Substitutions in a minibinder against a Bacillales ATP-binding protein

Target, an ATP-binding protein from Bacillales (possibly a single domain): MDQALYYAKLDNFNQDYDIKNCDLEQLVKEVIKTHSKTFISKKIRLRLQIEPTTIQSDPKWLQFILNQLISNCLKYTQEEGEIKIETGSDLKEKQLIIRDNGIGIEKTDLPRIFNRGFTGTNGRTYTKSTGMGLYLAQQLSNKLGHYITCTSETGLYTEFVMHFPKNVDPYFNMQKNAMRPR

Starting binder: SRAIEEDYTGGGFLSDEELKEAERILAALSLNDPTDEEIEAAIRRLARIFRSPSASVSFNAVAISN

Backbone model:
């Protein structure tokens, strides 16, 4: 059992995460169901373009993460606005794309929406008033070997993309500093 | 019957109680401009909730308060 120490380290990660095949369509349906009253009361048009897509991840953590993104979209999309959710895929990754036509994010705020930190005293309460949700969503995504990006234009749209790289061991981030970059 | 099984196959997804507790932890964390250590502690509490259905000792008064 000369591998017992190696497996003990993997077991510590496995105690926090339960990696299995996750159906992105089912994930989206669960999160939409949680927010259905808000979609209805704000009369938000929901457009779904979800193709059959499976990723390896923890479905409870993914649900929590997507819940934070959807909550943000609903908060900043006006009544009778629109939210589009679609899947994407290319040679490197699978994606879940969430786009709203709400108020958008100021260009100077965009680099900070996932951080608690600050570059001096920008004084903006927008990031703090949304709480810790986006920060945690990114931190938790990174722990799962995923990441989130955001693009936006004030007054036009905000688009979050959850990125699910292909061929990434879910335990890769545990050993991130042990691996040489290419 | 499939609708009923969807709820019980939700071993892949959060229950309503788990989600409510996770949101409570997040809300409490957001109130007090938390330290990095408080954030990591909150993440570990979330992990216990998501993994352990028998660890339902809910302390909404676990204020890392003041």

Every structure and outcome here is computed, and none is measured.

1. Do L to F at position 14 and R to Q at position 51 make the binder bind better? Result: No, predicted binding is far worse, and no reliable complex emerges. In the starting design, our reference, loop residue L14 lies against target K60 and Q63, while R51 in helix 2 touches target Q15 and D16 and hydrogen-bonds to the Q15 backbone. A ring may crowd the first site, and glutamine gives up a positive charge beside D16. Either could be responsible.

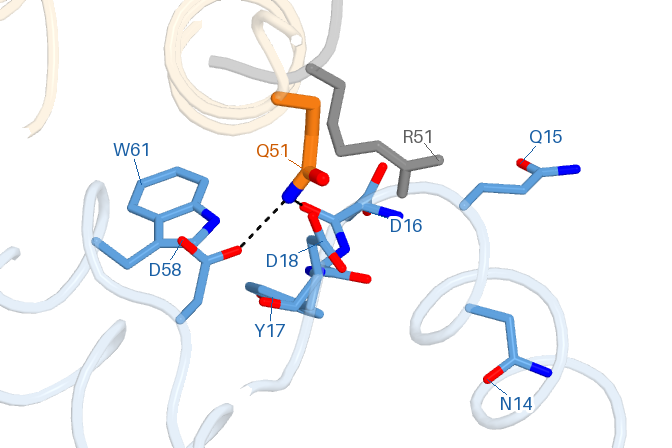
R to Q at position 51 near target Q15, D16 and Y17, with the old side chain gray, the new one orange and target residues blue. Each close-up shows one of several predicted models, with close polar atoms joined by dashes; some don't hold up in repeat predictions, and the text doesn't count them.

2. Do S to L at position 30, I to T at position 43 and F to L at position 50 affect binding at all? Result: Yes, they are predicted to weaken it greatly, leaving the binder's placement uncertain. S30 in helix 1 only grazes target M132. In helix 2, I43 meets target L136 and L140, and F50 meets target K60, W61 and F64. Shrinking both helix 2 side chains, and making one polar, plausibly loosens this largely hydrophobic contact.

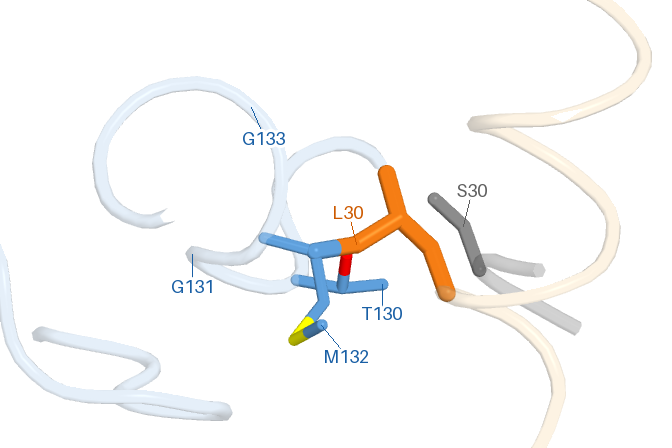
S to L at position 30, beside target G131, M132 and G133.

3. After L to F at positions 19 and 29 and I to V at position 43, how well does the binder bind? Result: By prediction, much less well than the reference. Both new rings in helix 1 extend their contacts: F19 adds target N67 to T34, and F29 adds target L136 to M132. V43, however, loses target L140 and only brushes W61 and L136. That loosened contact may be the cost, though the rings cannot be cleared of blame.

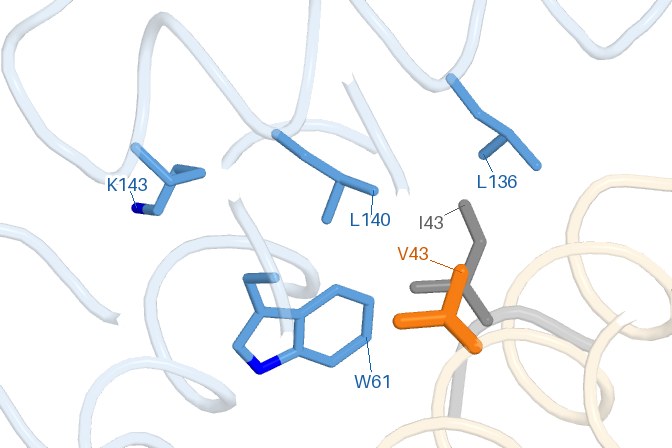
I to V at position 43, with target W61, L136 and L140.

4. Does changing L to F at both positions 26 and 46 favor or disfavor binding? Result: It strongly disfavors predicted binding. In helix 1, F26 trades target M132 and G133 for W61 and F64, keeping L136. In helix 2, F46 keeps target W61 but loses F64. The whole binder shifts: its E18 loses a salt bridge to target K60, its L29 leaves M132, and its I43 moves from L136 to W61. The two rings together seem too bulky for the original fit.

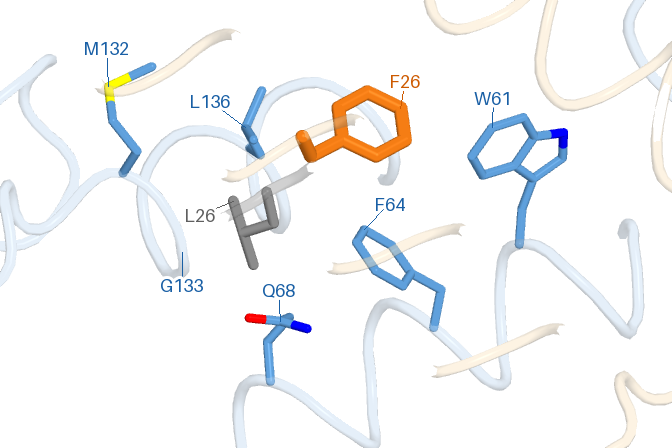
L to F at position 26, among target W61, F64, M132 and L136.

5. True or false: F to D at position 13 with L to R at position 26 strengthens binding? Result: False; predicted binding gets far weaker, with no dependable docking. Loop residue F13 normally spreads across target Q26, L27, E30, P59 and Q63. Aspartate removes that broad surface and brings a negative charge near E30. Arginine puts a charge where L26 meets nonpolar target M132, G133 and L136. Both look costly, since burying a charge means stripping away its water.

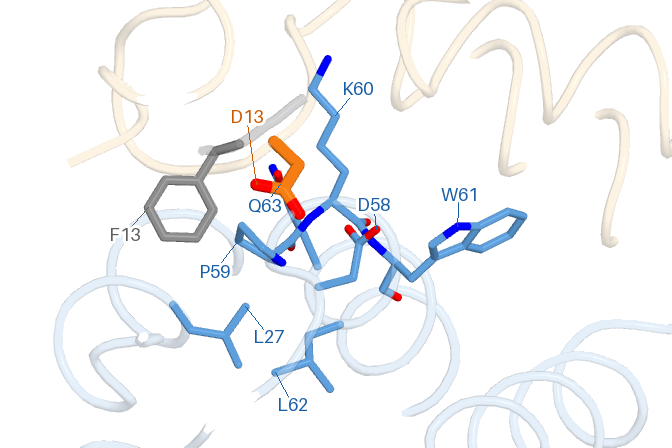
F to D at position 13, laid onto the earlier design's pose, near target L27, P59 and Q63.

6. If you tried L to K at position 29 and F to R at position 50, what would you anticipate? Result: A steep decline in predicted binding, with no trustworthy arrangement of the chains. L29 rests against target M132, and F50 against target K60, W61 and F64. Both substitutions put a positive charge on a hydrophobic contact, and R50 might also be repelled by K60.

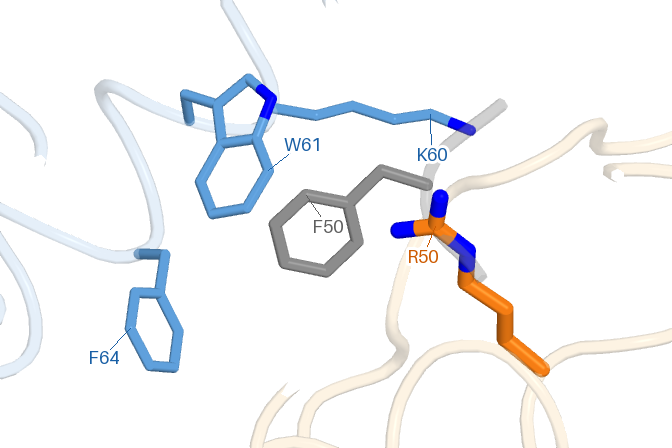
F to R at position 50, laid onto the earlier design's pose, beside target K60, W61 and F64.

7. Do F to M at position 13 and S to G at position 30 improve binding? Result: No, the prediction is far worse, and the binder finds no convincing position. Methionine stays hydrophobic but lacks the flat ring that F13 lays over target L27, P59 and their neighbors. S30 has little contact with target M132 to lose, but glycine could destabilize helix 1, so the ring's removal is only one suspect.

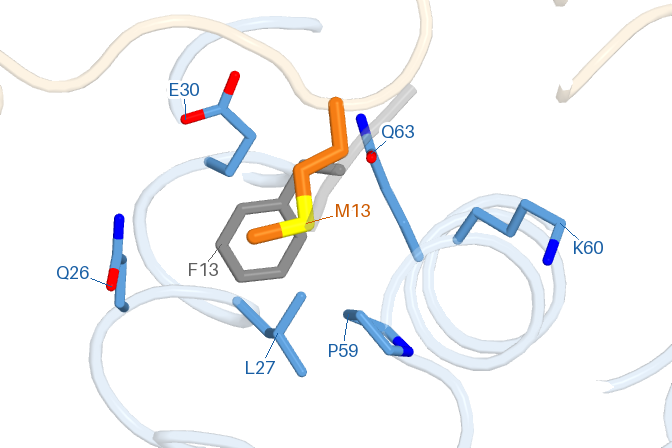
F to M at position 13, with target Q26, L27, E30, P59 and Q63.

8. Do F to Y at position 13 and F to M at position 50 do anything to binding? Result: Yes, they strengthen it in the prediction, and this design becomes the reference. Y13 meets the same target residues as F13. M50 keeps target K60, W61 and F64, along with the backbone hydrogen bond to K60. Binder S52 gains a backbone hydrogen bond to K60, while binder E18 loses its salt bridge there. Tyrosine's hydroxyl may suit the partly polar surroundings, and flexible methionine may fit well against the target's rings, but such similar contacts do not show which substitution helps.

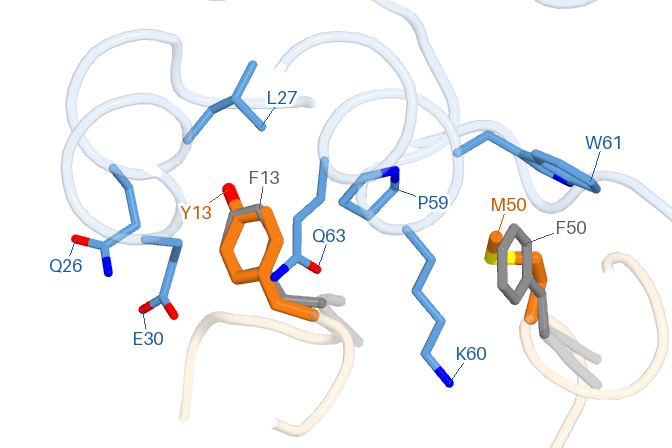
F to Y at position 13 and F to M at position 50, with target L27, E30, P59, K60 and W61.

9. After A to L at position 27, R to L at position 51 and I to L at position 64, how does the binder fare? Result: It is predicted to bind less well than the reference. L27 in helix 1 gains a contact with target K128, and position 64 in helix 3 has no lasting target contact before or after. L51 touches target D16 and Y17 but cannot form the salt bridge that R51 makes with D16 in this reference. Losing that charge pair is a plausible cause.

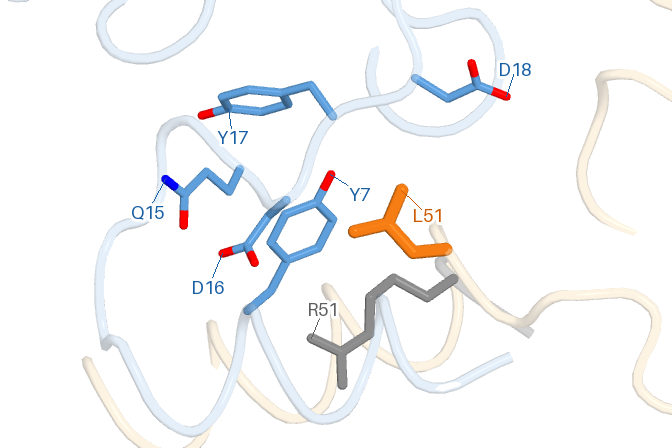
R to L at position 51, beside target Q15, D16 and Y17.

10. Do G to L at position 12, E to Q at position 23 and L to V at position 26 favor or disfavor binding? Result: They favor predicted binding, and all three pass into the new reference. Loop residue G12 hardly reaches target P59 and K60, whereas L12 settles against P59. In helix 1, Q23 keeps a hydrogen bond to target Q68 but drops the one to N67. V26 keeps target L136 and exchanges M132 and G133 for F64. Added hydrophobic contact at 12 and a compact fit at 26 could each contribute.

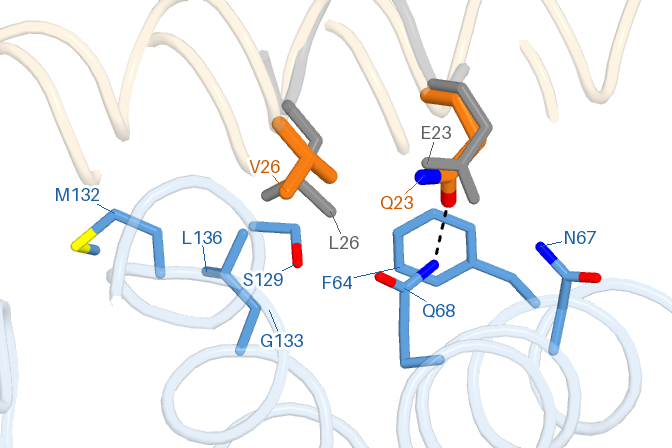
L to V at position 26 and E to Q at position 23, near target F64, N67, Q68 and L136.

11. True or false: Y to K at position 13, L to I at position 19 and I to A at position 43 strengthen binding? Result: False; expected binding falls sharply, and the modelled complex is unreliable. Lysine removes the ring covering target L27, E30, P59 and Q63. Isoleucine moves the branch in a side chain that meets target T34 and N67, and alanine is probably too short to reach target L136. Any of these could loosen the interface.

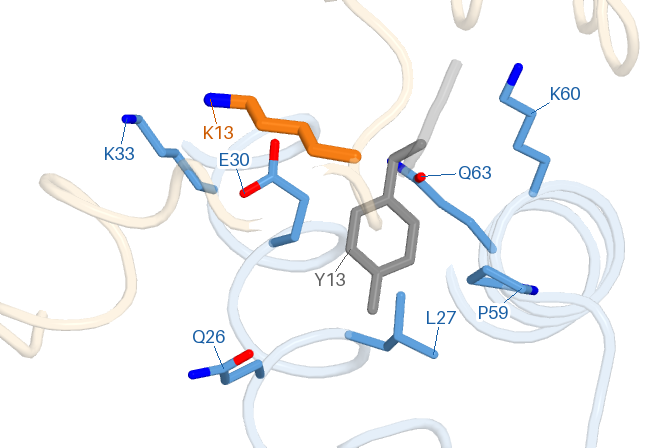
Y to K at position 13, with target L27, E30, P59 and Q63.

12. What would you expect from L to N at position 14 and I to V at position 43? Result: A large decline in predicted binding, without a credible bound structure. Polar asparagine replaces a leucine lying along target K60 and Q63. The backbone hydrogen bond to Q63 needs no particular side chain, but leucine may hold it in place. Valine shortens the reach toward target L136, as in design 3, though again it comes with another change.

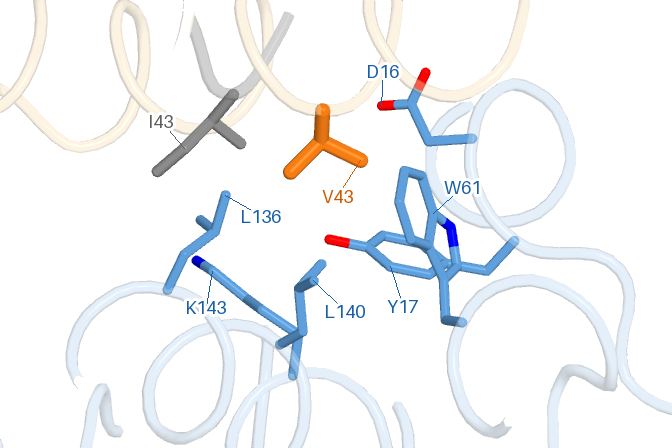
I to V at position 43, near target W61, L136 and L140.

13. Do L to F at position 14, L to V at position 19 and M to E at position 50 make binding better? Result: No, it is predicted to be far worse, and the docking is unresolved. F14 again enlarges the side chain beside target K60 and Q63, while V19 shortens the one reaching target T34 and N67. Glutamate at 50 could in principle pair with K60, but it also brings a charge against target W61 and F64, a likely penalty.

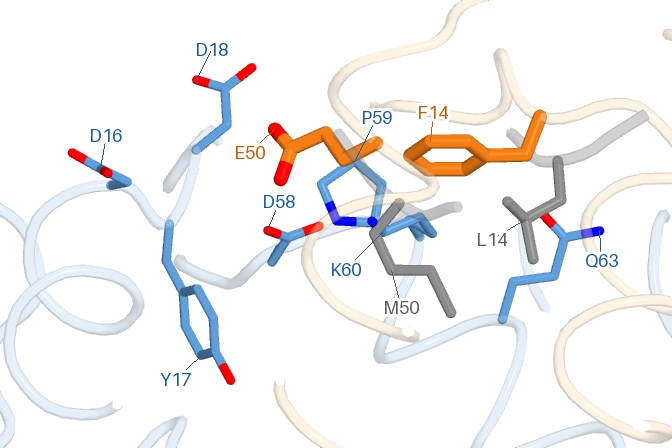
M to E at position 50 and L to F at position 14, near target P59, K60 and Q63.

14. Do L to G at position 12, Y to G at position 13 and M to L at position 50 change binding? Result: Yes, they greatly weaken predicted binding, and no binding mode is well supported. The glycines strip the side chains covering target P59 and, for Y13, also L27, E30 and Q63, probably leaving a floppier loop. Leucine stays hydrophobic but may fit target W61 and F64 less well than methionine; the loop changes obscure its own effect.

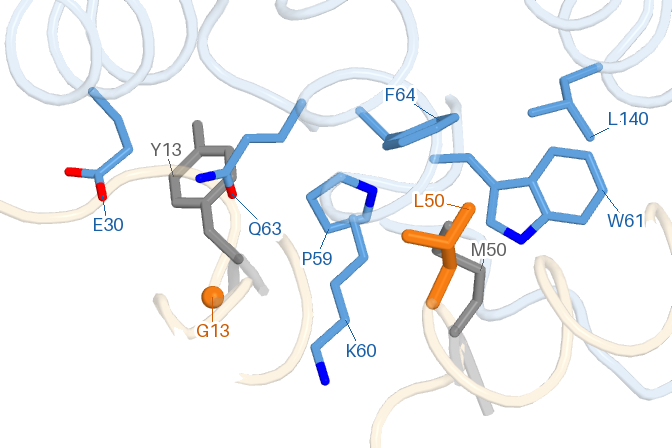
Y to G at position 13 and M to L at position 50, with target E30, P59, K60, W61 and F64.

15. After G to Y at position 10, D to E at position 36 and L to M at position 46, how well does the binder bind? Result: It is expected to do about as well as the reference, which stays in place. Loop position 10 makes no persistent target contact either way. In helix 2, E36 preserves the salt bridge to target R116, and M46 still meets target W61 and F64. Binder L19 gains target F64 and binder R51 gains Y17 and D18, while binder A47 loses W61. Conserved chemistry at 36 and 46 may explain the tolerance.

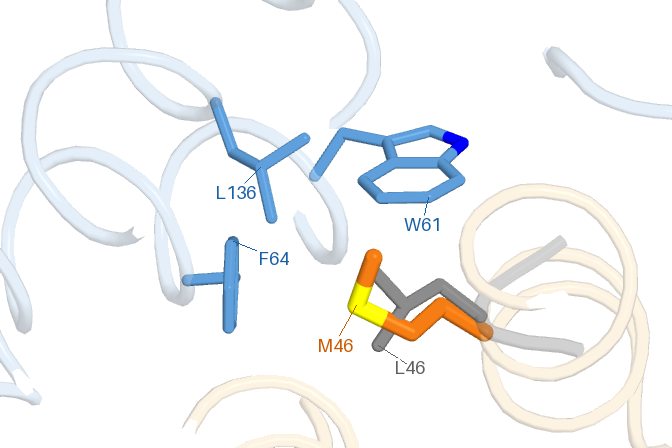
L to M at position 46, beside target W61, F64 and L136.

The best binder by prediction is design 10, which also carries the substitutions of design 8: SRAIEEDYTGGLYLSDEELKEAQRIVAALSLNDPTDEEIEAAIRRLARIMRSPSASVSFNAVAISN

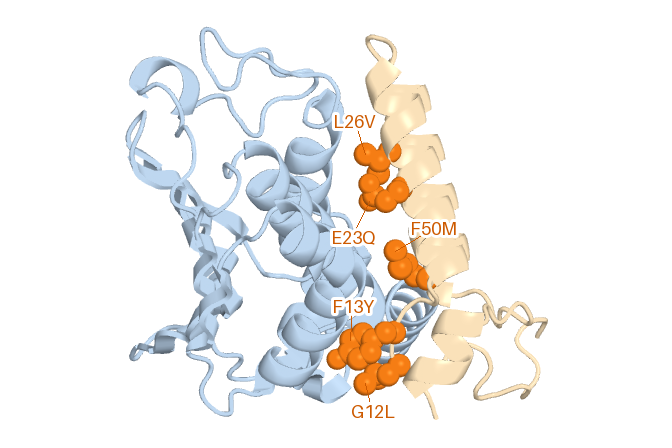
The final complex, with the target pale blue, the binder pale orange and side chains that differ from the start as orange spheres.

What does this target want from a binder? Since substitutions always come in groups, preferences at single positions remain inferences. In the binder's loop, the predictions favor an aromatic ring at 13 over target L27 and P59, flanked by leucines at 12 and 14. Along the helices they favor hydrophobic side chains of fitting size against target W61, F64, M132 and L136: valine or leucine at 26, leucine at 29, isoleucine at 39 and 43, leucine or methionine at 46, and methionine or phenylalanine at 50. The best design also has leucine at 19 against target T34 and N67, glutamine at 23 bonding to target Q68, an acid at 36 paired with target R116, and arginine at 51 beside target Q15 and D16.

The predictions disfavor designs that put charges at 13, 26, 29 or 50, remove the ring at 13, shrink 43, replace the arginine at 51, or introduce phenylalanine at 14, at 19 and 29, or at 26 and 46.